# Mutating a nanobody against a bacterial EthD family reductase

The target, a bacterial EthD family reductase or one domain of it: SGAEPTIVLNVLYNEPSDPDAFERYYAETHLPLVDKIAGISRAVLTKGLPGPDGSKPPFYRTAQIFFADAAQMAASMGSPEGAAA

The starting nanobody: QVQLVESGGGSVQAGGSLRLSCAASGSTSRIRTYAWFRQAPGKGREGVAVIADGRSYADAVKGRFTISQDNAKNTLYLQMNSLKPEDTAMYYCAAARWILINDIPYRARFYTYWGQGTQVTVSS

Computed backbone of the complex, before any changes:
């Protein structure tokens, strides 16, 4: 309980021009780069779903990246690994 | 490094049951999601069950299969009941540090670590 993350970086993706190409890049390139970043305590990756009326979601995908605190987030995202992602 | 080793596969008559096990070792503290996949001959690898914050199942196995975990033993289980010939496949344990929401929960490319598989054969 005392180890619960306290800082969340929200990443928001608008609908890409080529969803199939985006999905290949996301899974095969982006996430492996993110996996190299030290200091991430958990990552929740969400795909937007159409609303009940079939309308497009406000974001194509989102990600919530959790860190222990703001200093850890700054160190992680400022690292070479963070810059590469 | 995470190593995953499956066991418990075998041959069984339709209607029977099997329990698969997956022993996880190495740097498992960062794993957030475990899953079972299966691959029948000539077909792609498909997700069967996922355990993360909760459990989810492919439609074909709902009500028949149960995924569970024993953290004290670093072991993942798949209880398979009411088996059908179409359940025949090589079954794989997989692990990832990502939690996937509203995604097709069984996309193999999101999983980093894989076992070598255990064969399940269901005869009619």

Residues are numbered sequentially along each chain, not by an antibody scheme. Structures and outcomes alike come from computation, not experiment.

The site combines a target strand, S41 to K47, with a helical face that includes E23, A27, L31 and D35. The nanobody meets it mainly through CDR3, where every mutation below lies unless noted. Each variant is built on, and compared with, the best design so far, the incumbent.

1. The D103N variant's predicted affinity for the target falls sharply. Binder D103 lies against target K47 and forms a salt bridge with target R61, whereas the variant has no reliable docked structure. Asparagine keeps the shape but removes the charge, suggesting that this basic patch needs an acid.

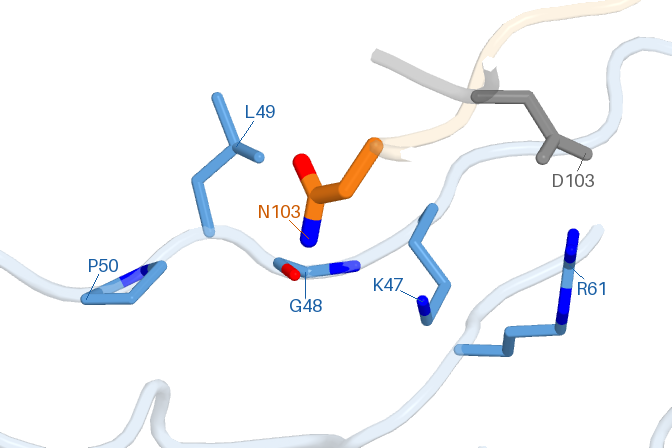
D103N laid onto the earlier design's pose near target K47, L49 and R61, with the old side chain gray, the new one orange and target residues blue. The close-ups each come from a single predicted structure, whose polar contacts are dashed; the text goes by what most predictions agree on, which may be fewer bonds.

2. If N102Q goes ahead, the incumbent is predicted to remain by far the better binder. Binder N102 hydrogen-bonds to the backbone of target K47 and rests against K47 and L49. No convincing complex emerges with glutamine, whose extra methylene may carry the amide past its partner.

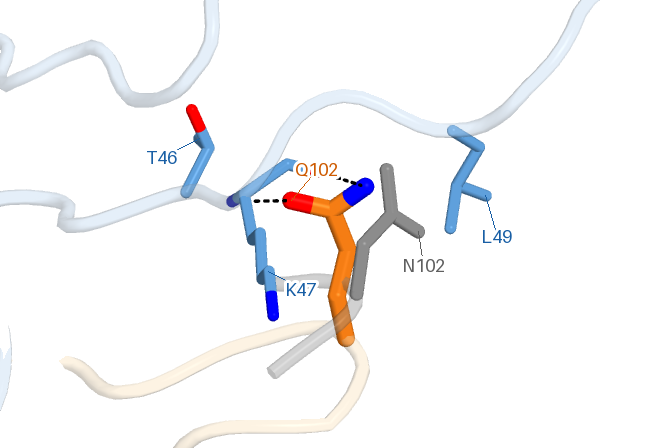
N102Q beside target T46, K47 and L49.

3. If N102D is introduced, the computed verdict for binding is severe impairment. The variant's placement is uncertain. Aspartate matches asparagine in size but cannot donate a side-chain hydrogen bond, which the target's K47 backbone may require.

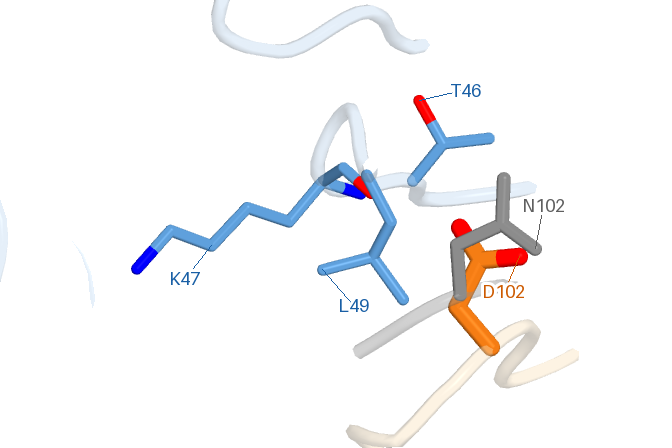
N102D with target T46, K47 and L49.

4. Mutant I99G shows diminished predicted binding. Binder I99 covers target R42 and V44, while its backbone pairs with A43 and L45 like an added strand. Glycine yields no dependable pose, plausibly because it removes the side-chain contact and loosens that strand.

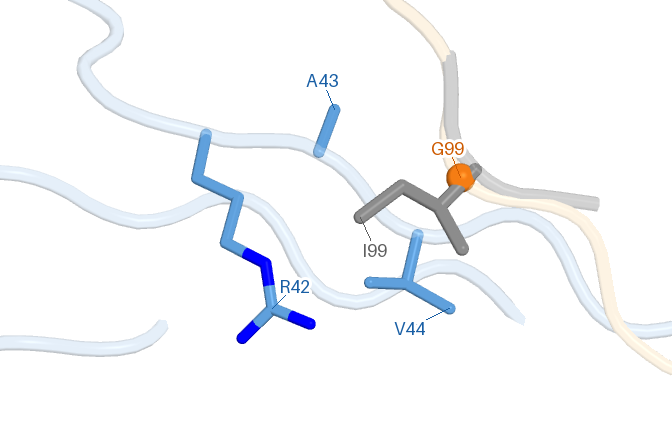
I99G opposite target R42, A43 and V44.

5. Owing to W98E, the modelled complex weakens greatly. Binder W98 spreads over target L31, V34, D35, A43 and L45, between helix and strand. The variant cannot be placed with confidence. Glutamate probably fails to fill this mostly hydrophobic space, and would bring a like charge near D35.

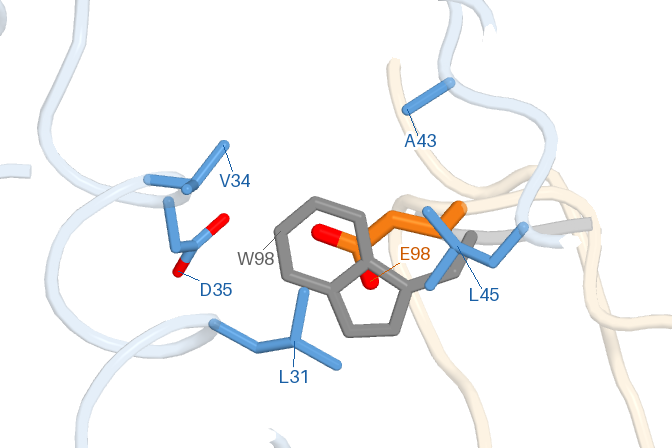
W98E laid onto the earlier design's pose among target L31, V34, D35, A43 and L45.

6. The R109K variant's predicted affinity is roughly maintained. Binder R109 touches target A27, while lysine instead reaches E28 and forms a salt bridge. An exposed ion pair competes with water, which may explain the lack of a clear gain. The incumbent keeps arginine.

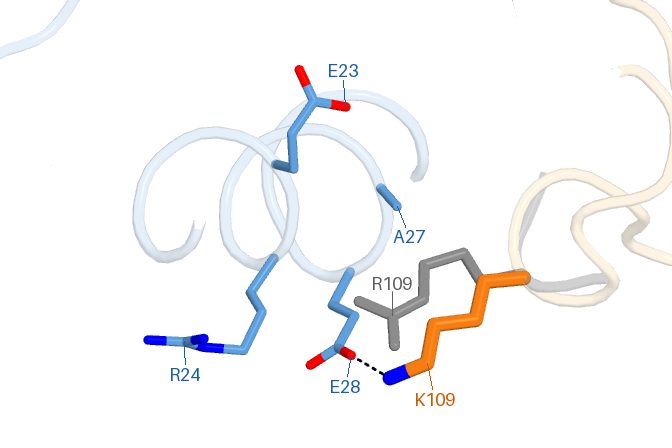
R109K near target E23, R24, A27 and E28.

7. If W98P goes ahead, the incumbent is expected to bind far better than the variant. Again no trustworthy pose results. Proline is nonpolar but small, and it constrains the backbone. Together with W98E, this suggests that the target surface around L31 and L45 needs a broad hydrophobic side chain.

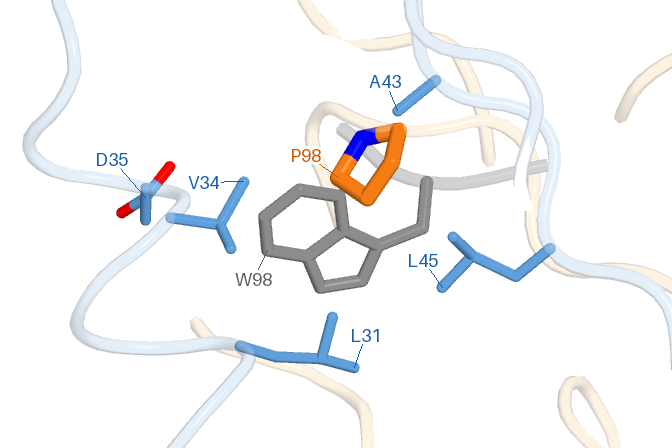
W98P laid onto the earlier design's pose beside target L31, V34, D35, A43 and L45.

8. If R97N is introduced, the predicted verdict is heavy impairment. Binder R97 forms a salt bridge with target D35 and hydrogen-bonds to the backbone of D35 and I40. The variant has no settled binding mode, and short, neutral asparagine is unlikely to reproduce that network.

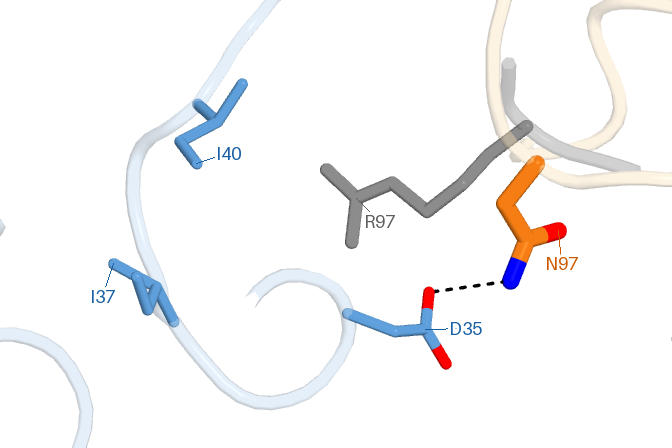
R97N near target D35, I37 and I40.

9. Mutant I99L has reduced computed binding. The isoleucine's fit against target R42 and V44 gives way to an uncertain pose. Leucine is the same size and similarly hydrophobic, so those properties alone seem insufficient, and its different branching may matter.

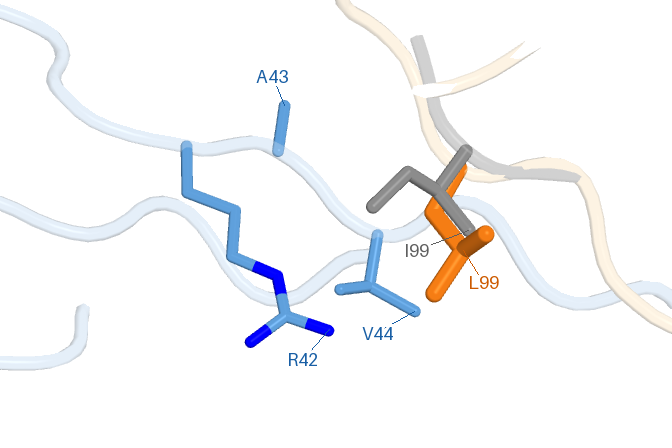
I99L facing target R42, A43 and V44.

10. Owing to I99E, the complex is predicted to strengthen. Glutamate keeps the contacts with target R42 and V44 and the backbone pairing with A43 and L45, and adds a salt bridge to R42. That charge match, which neither glycine nor leucine offers, probably accounts for the gain, even though binder R107 loses its salt bridge to target E23. This variant becomes the incumbent.

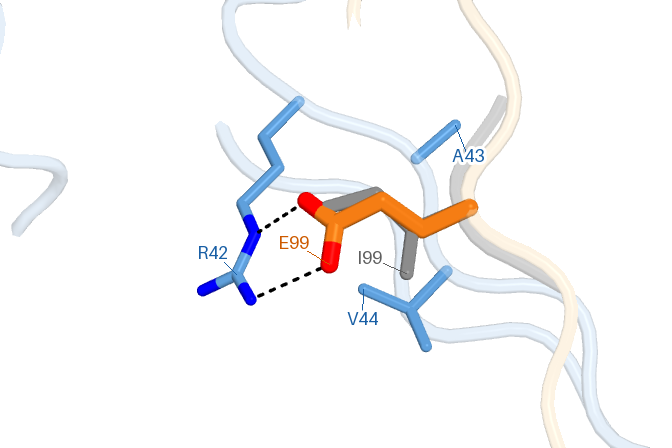
I99E alongside target R42, A43 and V44.

11. With I101K and F110Y together, predicted affinity decreases. Binder I101 touches target T46 and makes backbone hydrogen bonds to L45 and K47. Lysine adds contact with V44 but loses the K47 bond. Tyrosine keeps the phenylalanine's contacts with target Y26 and L31, adds A27, and hydrogen-bonds to E23 and R61. Binder I104 also gains contact with target L45, T46 and R61. The frayed strand pairing may outweigh these additions, but the two mutations cannot be judged separately.

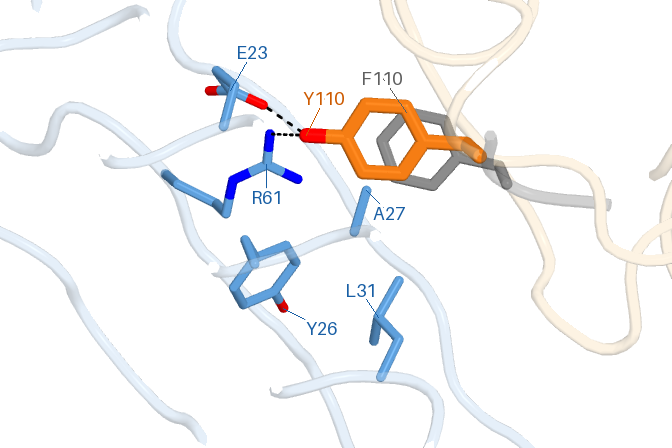
F110Y among target E23, Y26, A27, L31 and R61.

12. If D53P and I101A go ahead, the incumbent is predicted to stay the better binder. Binder position 53, in CDR2, has no persistent target contact in either the incumbent or the variant. A101 still touches target T46 and pairs with L45, but the backbone bond to K47 is again missing. That loss is a plausible cause, though proline could also act indirectly by reshaping CDR2.

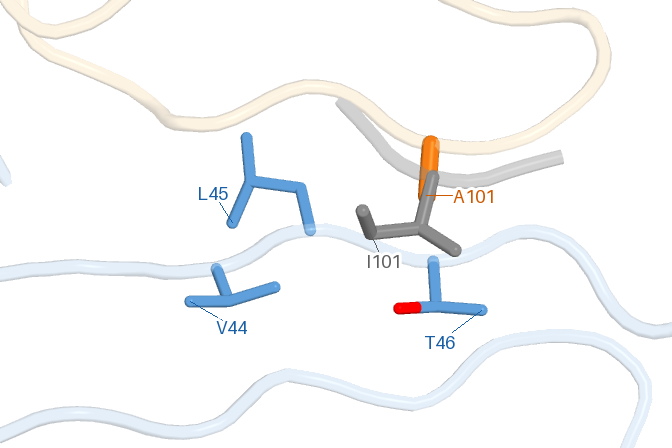
I101A next to target V44, L45 and T46.

13. If I101H and R109H are introduced, the computed verdict is improvement. Unlike lysine and alanine, H101 retains both backbone bonds, to target L45 and K47, and it still touches T46. Binder R109, which in this incumbent forms a salt bridge with target E28, becomes a histidine resting on A27 and E28 without that bridge. The contacts do not explain the gain or assign it to either mutation. Both are carried forward.

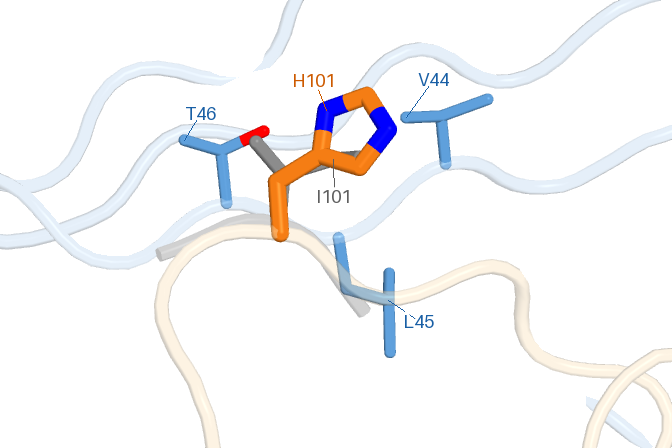
I101H beside target V44, L45 and T46.

14. Mutant N102L shows greatly diminished predicted binding, with no reliable pose. Leucine might cover target L49, but its side chain cannot hydrogen-bond to the K47 backbone. Taken with glutamine and aspartate, it suggests that both the length and the amide of asparagine matter.

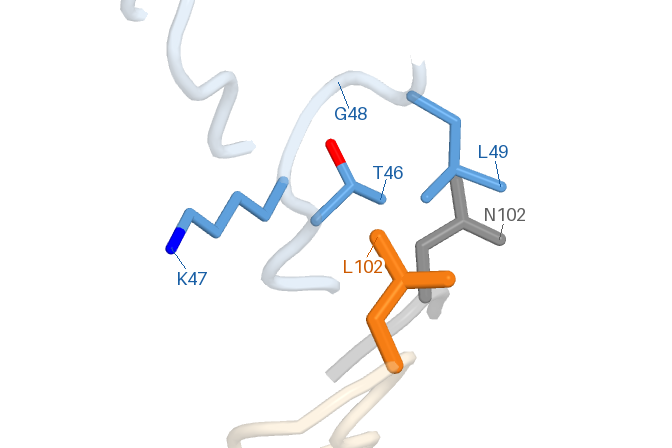
N102L near target T46, K47, G48 and L49.

15. Owing to F110N, the modelled complex weakens drastically. Binder F110 lies on target L31, and with asparagine the docking becomes uncertain. A small polar group probably leaves this hydrophobic part of the helix poorly covered.

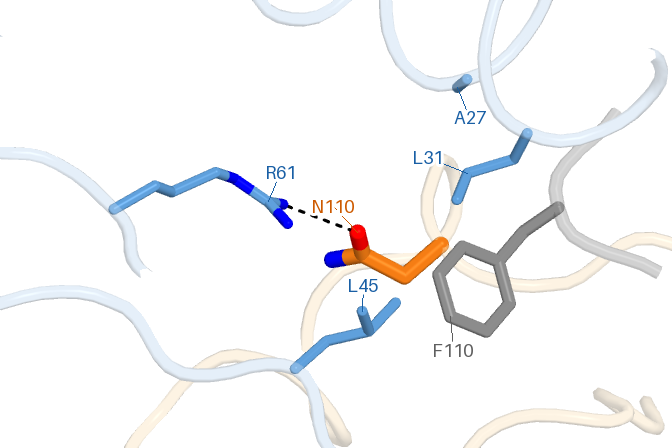
F110N with target A27, L31, L45 and R61.

16. The L100F variant's predicted affinity increases. Both leucine and phenylalanine at binder position 100 rest on target L45. The larger ring may cover it more fully, although no new partner appears to confirm this. The gain comes despite binder D103 now sitting near the like-charged target E23. This variant takes over as the incumbent.

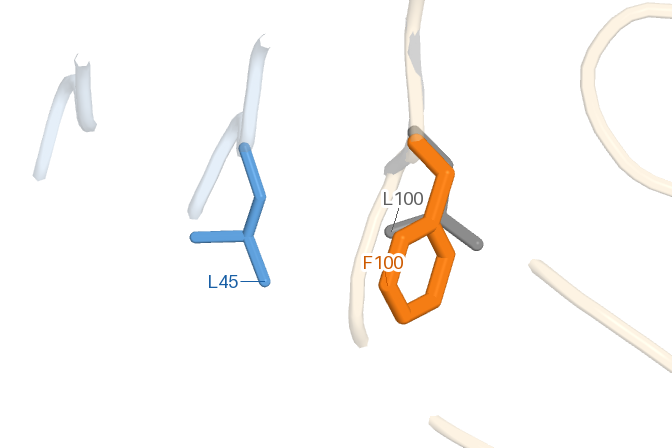
L100F against target L45.

17. If R97F and F100Y go ahead, the incumbent is expected to remain much the stronger binder. F97 lies along target I40, S41, R42 and A43, but gives up the arginine's salt bridge to D35 and its hydrogen bond to the I40 backbone. Y100 still contacts target L45, while binder R107 loses touch with target E23. The earlier R97N result makes loss of the arginine the likelier cause, but the new hydroxyl at position 100 may contribute.

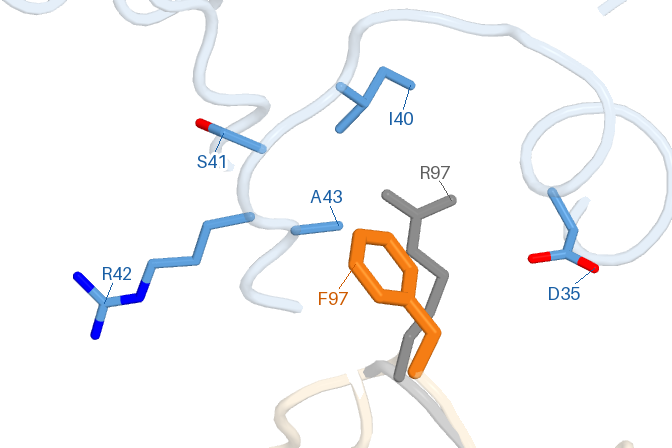
R97F beside target D35, I40, S41, R42 and A43.

The best design overall is variant 16, which carries I99E, L100F, I101H and R109H. It is predicted to bind far better than the starting nanobody, and its interface is modelled with confidence.

Its sequence: QVQLVESGGGSVQAGGSLRLSCAASGSTSRIRTYAWFRQAPGKGREGVAVIADGRSYADAVKGRFTISQDNAKNTLYLQMNSLKPEDTAMYYCAAARWEFHNDIPYRAHFYTYWGQGTQVTVSS

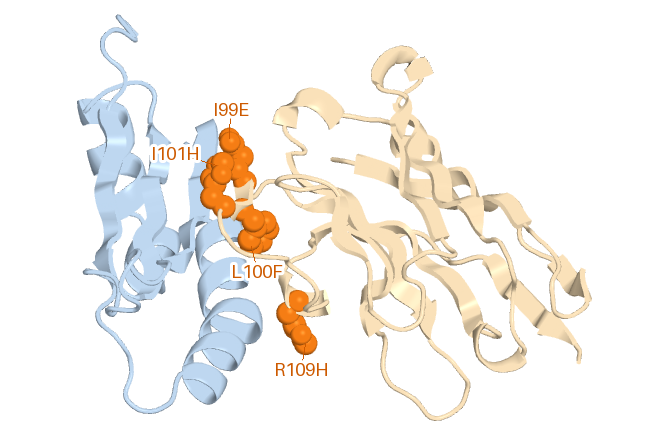
The whole final complex, with the target pale blue, the binder pale orange and side chains that differ from the start as orange spheres.

For this target, the predictions favor a CDR3 that pairs with the exposed strand, with backbone hydrogen bonds from binder position 99 to target A43 and L45, and from position 101 to L45 and K47. Around that pairing they favor matched charges: binder R97 for target D35, E99 for R42, and D103 for R61. Position 102 appears to need asparagine, a short amide that reaches the target's K47 backbone.

The hydrophobic surface around target L31, V34 and L45 is best served by aromatic side chains, namely binder W98, F100 and F110. Histidines at 101 and 109 are favored as a pair, though 109 seems tolerant and a salt bridge from there to target E28 brings no clear benefit.

The changes to avoid are small or polar replacements at binder positions 98 and 110, loss of charge at 97 or 103, glycine or leucine at 99, and even close substitutes for N102. Extra contacts elsewhere are not predicted to rescue the variants that lose part of the strand pairing or the arginine's hold on target D35.